The target is a glutathione S-transferase from Actinomycetes: MTLQHIALESDWQAAQATGTYPISTRGRLIAEEGFMHCSGSPEQRGGVVSRFYADVTEPLLVLTLDEQALAAHGLDVRYEPAVLGGDELFPHVYGGDLPVGCVSQVDPLER

The starting binder is a nanobody, numbered sequentially along its chain rather than by an antibody scheme: DVQLVESGGGLVQPGGSLRLSCAASGRTSRITSAGWFRQAPGKEREFIGAIYWIPGRPYYALSEKGRFTISRDNSKNTLYLQMNSLRPEDTAVYYCAALAPRPDGGGLVEYWGQGTLVTVSS

Computed backbone of the complex, before any changes:
Amino acid sequence: MTLQHIALESDWQAAQATGTYPISTRGRLIAEEGFMHCSGSPEQRGGVVSRFYADVTEPLLVLTLDEQALAAHGLDVRYEPAVLGGDELFPHVYGGDLPVGCVSQVDPLER
Amino acid sequence: DVQLVESGGGLVQPGGSLRLSCAASGRTSRITSAGWFRQAPGKEREFIGAIYWIPGRPYYALSEKGRFTISRDNSKNTLYLQMNSLRPEDTAVYYCAALAPRPDGGGLVEYWGQGTLVTVSS
Repeated sequence: MTLQHIALESDWQAAQATGTYPISTRGRLIAEEGFMHCSGSPEQRGGVVSRFYADVTEPLLVLTLDEQALAAHGLDVRYEPAVLGGDELFPHVYGGDLPVGCVSQVDPLER
Repeated sequence: DVQLVESGGGLVQPGGSLRLSCAASGRTSRITSAGWFRQAPGKEREFIGAIYWIPGRPYYALSEKGRFTISRDNSKNTLYLQMNSLRPEDTAVYYCAALAPRPDGGGLVEYWGQGTLVTVSS
């Protein structure tokens, strides 16, 4: 199981300076949402890109998360619906802003 | 923390059209998606469709046959459901709903309007 998050490159760069990443999804803070939106498969990630990031021209990254590191920082992964009327379950990370040490791999988003 | 009020329901002839409105107030900037459900007498509540708040794109239940269109006012927090070619089986209470974070930060919850009745009858 691969746990991944779509990030603006600028947001990830800022997070490396502060030590924590505060973005749940485009235009939304983790503090406001109560969790960070993630994808559990390449298919889910592709769907998120097409539905929520189609108009974004800024560079995007795929952040791969380390589930052991999440647990060590007290962060919890729950699979839940992400949109009204939807049955598809998406992984959401609860427990606060994401420590950058929980990111095990950073790749450019190919699209 | 989000309040939804539907309007526009009423009696309409078969083949007619009706536009429902849903006025959203409160912390509407935090809505993830919002849309429409209906419940006919004696039936389960049925999803019709919704709109992603960002970027404002509609999506519909797989069962939707193209008679209904969901839109959002660009400058206001109002959703619309345009219903065309109405049939007696479209008679139901129509509900507006929104998915948004709880005020206390405990994740997403559904906020619901009171419903507006649509009756399609001769």

The site centers on a target loop carrying Val83 and Leu84. Binder Phe37, Phe47, Ala50, Ala97 and Leu99 gather around that leucine. Elsewhere the target offers aromatic Phe35 and Phe52, acidic Glu32 and Glu33, and basic Arg28, Arg51 and Arg78.

All structures and effects here come from comparing computed predictions, not from measurement. Each candidate is built on the best design so far, the parent sequence. Residues are the binder's unless marked as the target's.

## Candidate 1

Ile31Trp and Ser33Phe alter CDR1, where the Ile31 backbone hydrogen-bonds to target Arg28 and Ser33 to the backbone of target Leu84. This binder is predicted to bind far more weakly than the parent sequence. No reliable pose emerges, possibly because the rings lack room.

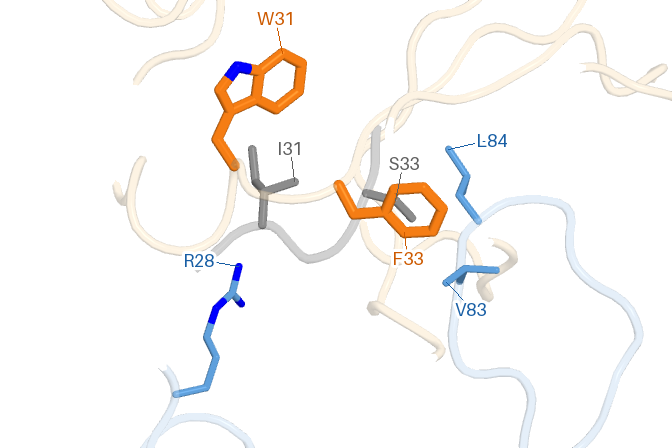
Ser33Phe and Ile31Trp overlaid on the parent pose near target Arg28, Val83 and Leu84, with old side chains gray, new ones orange and target residues blue. Here and below, any dashes link polar atoms that lie close in one sampled model; some don't hold up in repeat predictions, and the text doesn't count them.

## Candidate 2

Ile54Gly removes a side chain grazing target Arg26, Arg28 and Phe52, while Leu99Gln replaces one packed against target Val83 and Leu84. The prediction is a setback. Gly54 makes no lasting contact and Gln99 only brushes the loop, so lost hydrophobic packing is a likely cause.

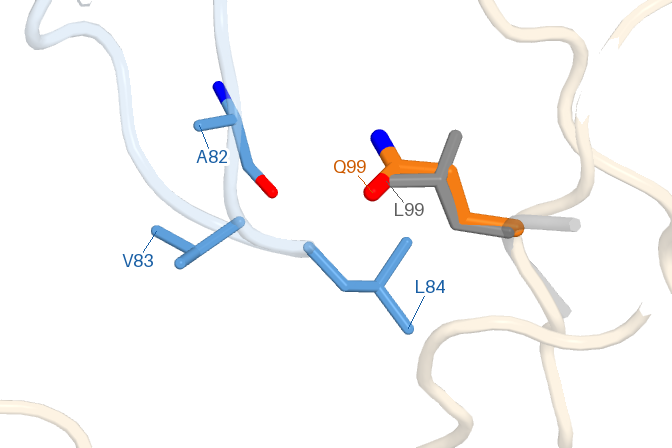
Leu99Gln beside target Ala82, Val83 and Leu84.

## Candidate 3

Ala50Tyr and Glu110Trp enlarge two residues resting against target Leu84. The computed call is strongly unfavorable. The binder cannot be placed with confidence, perhaps because the space around that leucine is overfilled.

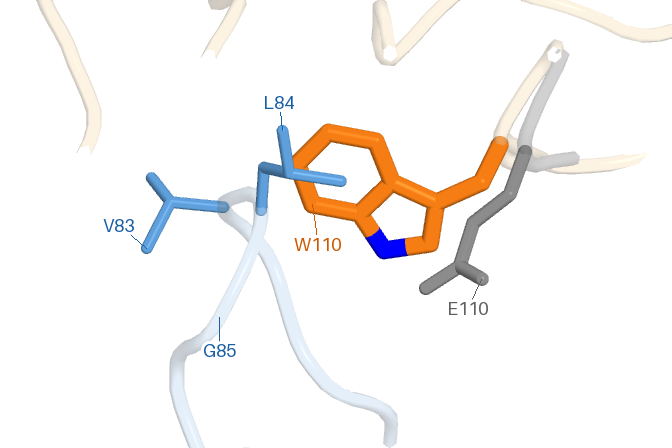
Glu110Trp overlaid on the parent pose near target Val83, Leu84 and Gly85.

## Candidate 4

Ser33Phe and Leu99Glu change two partners of target Leu84, and Gly105Ala changes a residue skimming target Gly34. Predicted affinity falls sharply. There is no dependable pose to inspect, though bulk and charge beside a hydrophobic loop are both plausible liabilities.

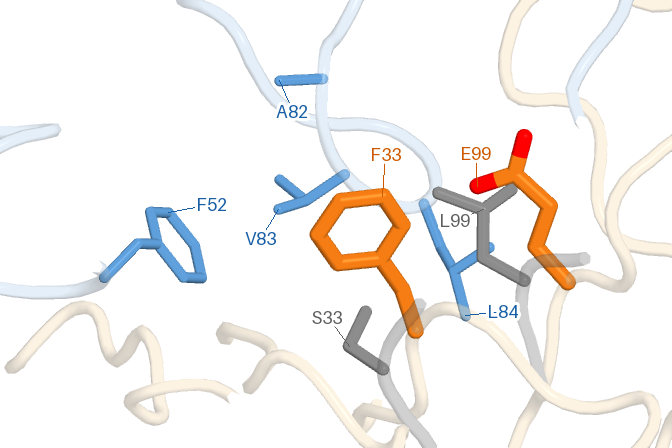
Ser33Phe and Leu99Glu with target Phe52, Ala82, Val83 and Leu84.

## Candidate 5

Pro55Asn, Gly56Asn and Gly106Asp come together. Pro55 grazes target Arg51, Gly106 grazes target Tyr94, and Gly56 has no stable partner. The mutations make the modelled binder stickier, and all three carry forward.

Asn55 hydrogen-bonds to the backbone of target Arg51, Asp106 forms a salt bridge with target Arg78, and Asn56 stays unengaged. Turning marginal contacts into complementary polar ones probably supplies the gain.

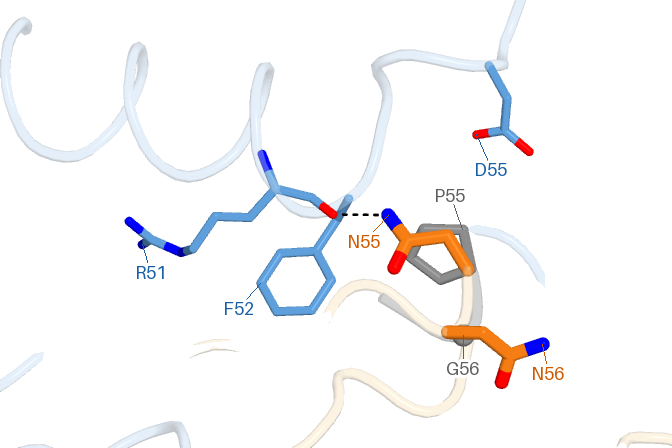
Pro55Asn and Gly56Asn near target Arg51, Phe52 and Asp55.

## Candidate 6

Asn55Ile replaces the new partner of target Arg51, and Leu99Phe enlarges the residue against target Val83 and Leu84. This binder is expected to bind much more weakly. Its pose is uncertain, so contacts cannot explain the loss.

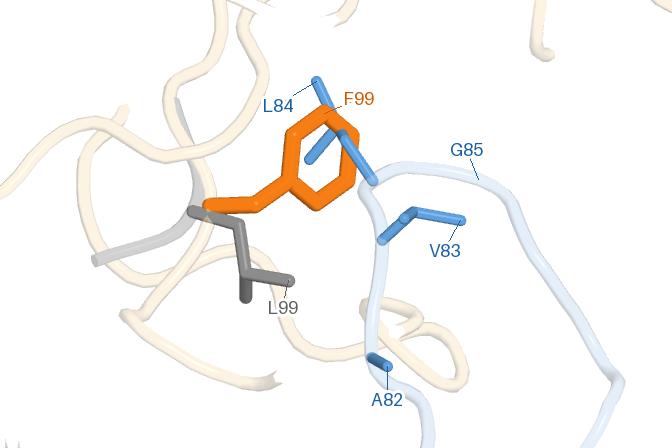
Leu99Phe overlaid on the parent pose near target Ala82, Val83, Leu84 and Gly85.

## Candidate 7

Pro101Ala and Glu110Thr change CDR3 residues lying against target Glu33 and Leu84, respectively. The prediction is an improvement, and both join the parent sequence.

Ala101 meets target Phe35, while Thr110 only brushes target Leu84. In CDR1, Ser29 gains contact with target Glu32 and Thr32 with target Phe35, although Arg30 loses hydrogen bonds. The smaller side chains may let the binder settle differently.

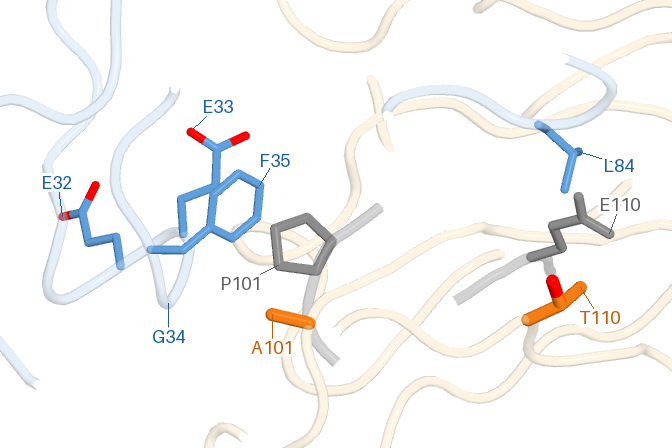
Pro101Ala and Glu110Thr with target Glu33, Phe35 and Leu84.

## Candidate 8

The mutations are Arg30Lys, Ile54Val and Leu108Asn. Arg30 skims target Glu32 and Glu33, Ile54 now lies against target Thr25, Arg26, Arg28 and Phe52, and Leu108 against target Phe35 and Glu80. The predicted effect is very unfavorable.

Lys30 engages target Glu32, but Val54 keeps only target Phe52 and Asn108 only target Phe35. The recently gained Ser29 and Thr32 contacts also go. Thinner packing probably contributes.

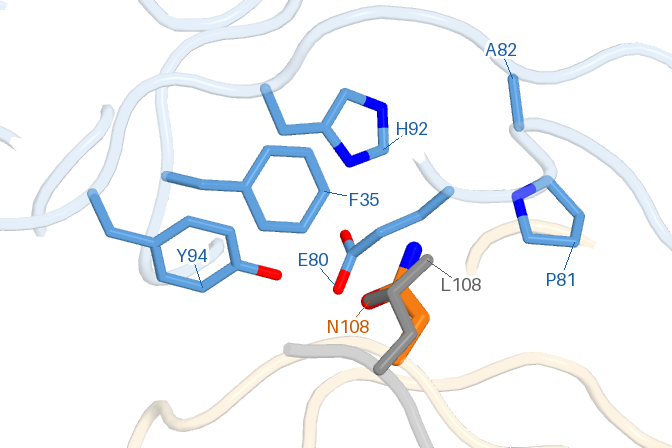
Leu108Asn near target Phe35, Glu80, His92 and Tyr94.

## Candidate 9

Thr32Ser trims a residue touching target Phe35 and Ala82, and Tyr52Arg replaces a ring set against target Arg51, Phe52 and Val83. Computed affinity drops steeply. Ser32 keeps the hydrogen bond to target Ala82 but loses the packing, and Arg52 sits near target Arg51, where like charges probably repel.

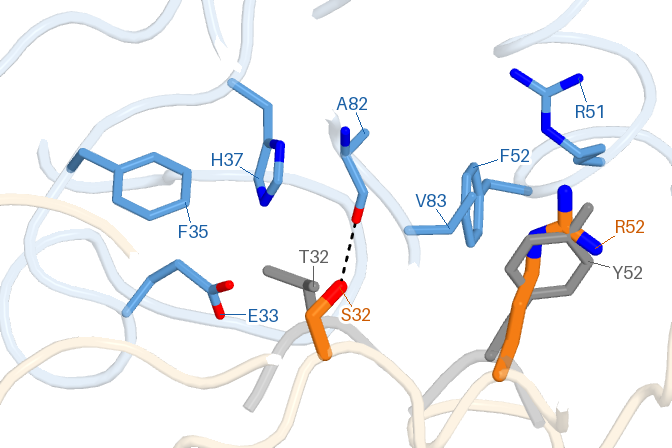
Tyr52Arg and Thr32Ser with target Phe35, Arg51, Phe52 and Ala82.

## Candidate 10

Arg30Lys and Trp53Pro change light contacts, the latter with target Arg28. Tyr59Met replaces a ring that touches target Val83 and hydrogen-bonds to the backbone of target Leu84. The modelled binder becomes far less sticky.

Lys30 bonds to target Arg28 and Glu32, Pro53 has no steady partner, and Met59 meets target Arg51. Ser29 and Ile31 lose hydrogen bonds, suggesting a shifted fit.

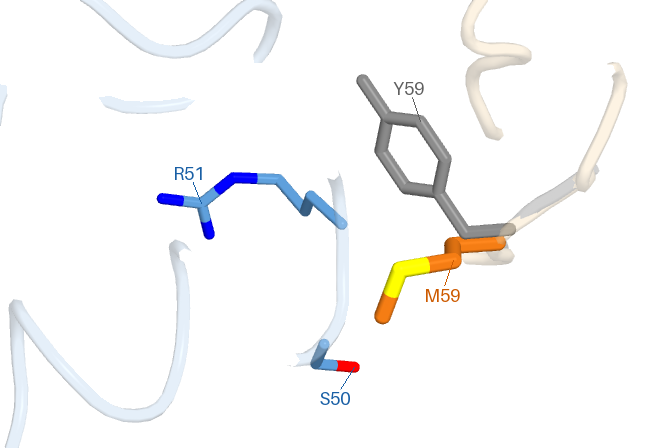
Tyr59Met near target Ser50 and Arg51, with the old binder overlaid on the new pose.

## Candidate 11

Arg27Val, Arg30Tyr and Tyr59Trp change, in order, an unengaged residue, one skimming target Glu32, and a partner of target Val83 and Leu84. Binding is predicted to be far weaker.

Val27 stays free, Tyr30 makes a backbone hydrogen bond to target Arg28, and Trp59 retains only target Val83. Lost Ser29 and Thr32 contacts may again matter.

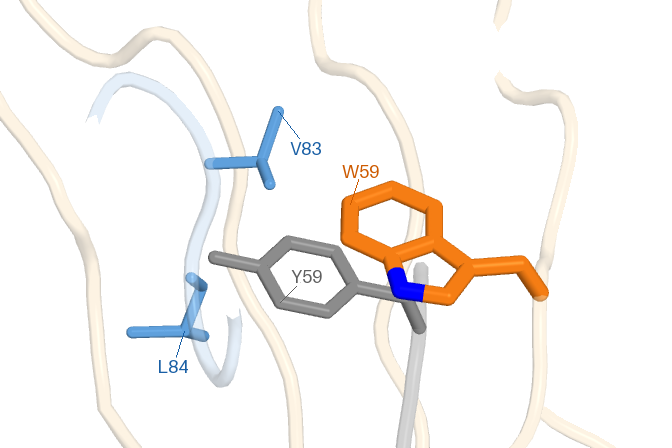
Tyr59Trp beside target Val83 and Leu84.

## Candidate 12

Arg30Ile, Asp106Ile and Leu108Tyr replace the light contact with target Glu32, the salt bridge to target Arg78, and the packing against target Phe35 and Glu80. The computed result is a large setback.

Both isoleucines make only glancing contact. Tyr108 reaches target Glu33, Phe35, Ala82 and His92 but leaves target Glu80. Its wider footprint apparently cannot offset losing the salt bridge and CDR1 contacts.

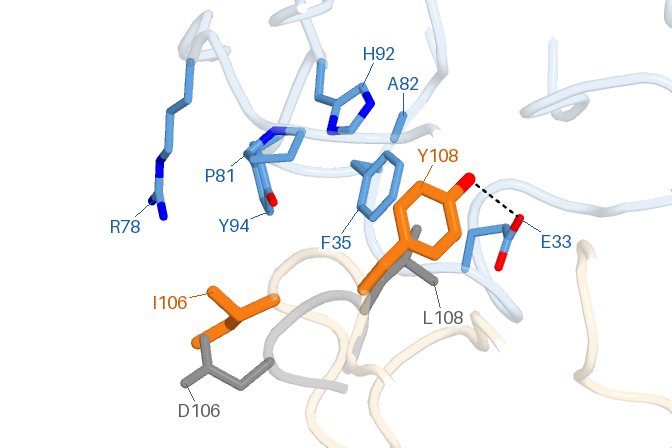
Leu108Tyr and Asp106Ile near target Glu33, Phe35 and Arg78, with the old binder overlaid on the new pose.

## Candidate 13

Arg30Tyr changes the residue skimming target Glu32, and Tyr59Phe removes the hydroxyl from the ring hydrogen-bonded to target Leu84. The predicted call is strongly unfavorable.

Phe59 still touches target Val83. Tyr30 rests against target Glu32 while Ser29 loses its hold there, so a disturbed CDR1 is a possible cause.

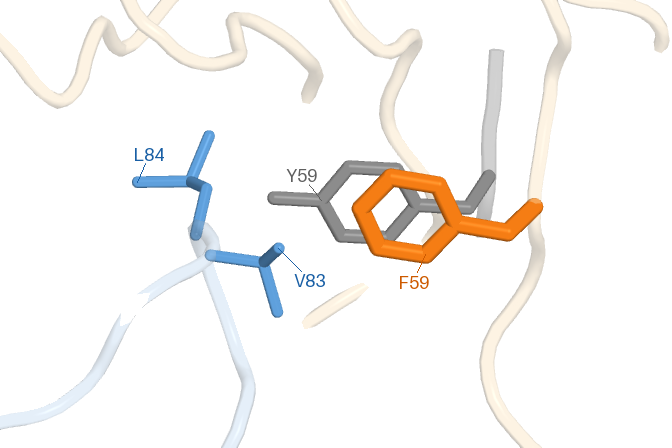
Tyr59Phe beside target Val83 and Leu84.

## Candidate 14

Asn55Trp, Leu99Phe and Leu108Ser alter partners of target Arg51, Leu84 and Phe35, respectively. Expected affinity decreases greatly.

Trp55 lies against target Arg26 and Phe52 without the old hydrogen bond, Phe99 spans target Pro81 to Leu84, and Ser108 hardly reaches target Phe35. Added aromatic surface seems a poor trade for what is lost.

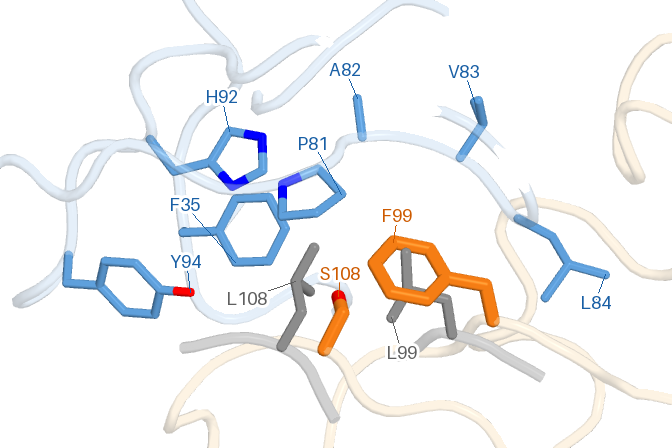
Leu99Phe and Leu108Ser with target Phe35, Pro81, Val83 and Leu84.

## Candidate 15

Ser33Ala and Asp106Gly remove the groups that bond to target Leu84 and Arg78. The modelled binder is less sticky. Each replacement only brushes its former partner, consistent with one or both polar links being useful.

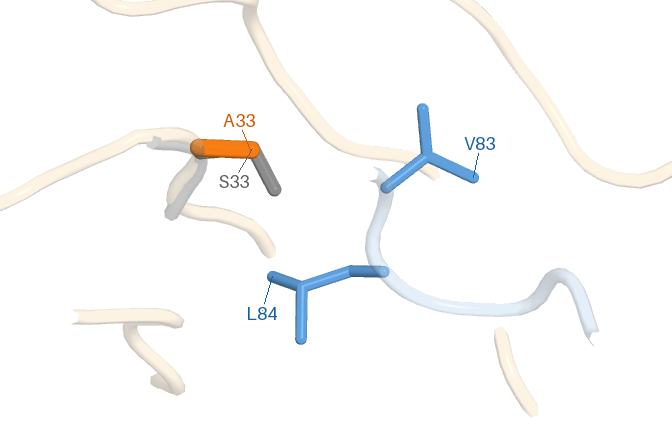
Ser33Ala beside target Val83 and Leu84.

## Candidate 16

Ser29Lys changes a residue hydrogen-bonded to target Arg28 and Glu32, and Tyr59Ser removes the ring at target Val83 and Leu84. This binder is predicted to bind more strongly, and both mutations stay.

Lys29 keeps the backbone bond to target Arg28 and forms a salt bridge with target Glu32, while Ser59 only grazes target Val83. The charge pair plausibly drives the gain, though neither mutation is tested alone.

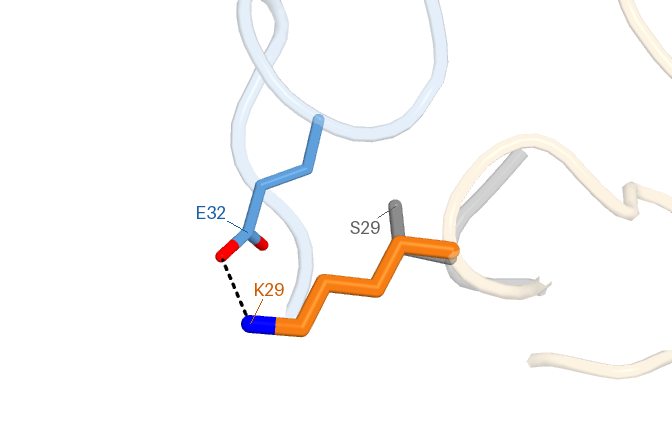
Ser29Lys beside target Glu32.

## The resulting design

Candidate 16 is the best overall, with a confidently modelled interface and far better predicted binding than the start: DVQLVESGGGLVQPGGSLRLSCAASGRTKRITSAGWFRQAPGKEREFIGAIYWINNRPSYALSEKGRFTISRDNSKNTLYLQMNSLRPEDTAVYYCAALAARPDGDGLVTYWGQGTLVTVSS

It carries Ser29Lys, Pro55Asn, Gly56Asn, Tyr59Ser, Pro101Ala, Gly106Asp and Glu110Thr.

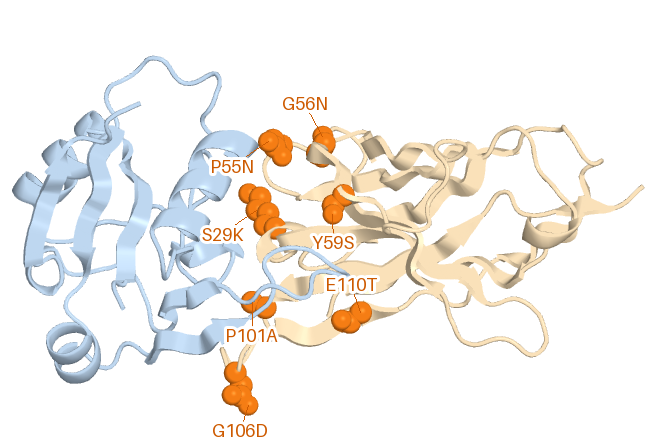
The final complex, with the target pale blue, the binder pale orange and mutated side chains as orange spheres.

The predictions favor a snug hydrophobic seat for target Leu84, built from Phe37, Phe47, Ala50 and Leu99, with a small Ser33 bonding to that leucine's backbone. They also favor Tyr52 and Ile54 against target Phe52, and aliphatic Ala101 and Leu108 against target Phe35.

Around this core, the preferred side chains are complementary and polar: Lys29 for target Glu32, Asp106 for target Arg78, and Asn55 for the backbone of target Arg51. Position 59 needs no ring, at least alongside Lys29.

The predictions disfavor bulky aromatics at 33, 50, 99 and 110, polar replacements for Leu99 or Leu108, and positive charge at 52. Every candidate replacing Arg30 also fares badly, despite that residue's light contacts. Because mutations always come in groups, these single-position preferences remain inferences.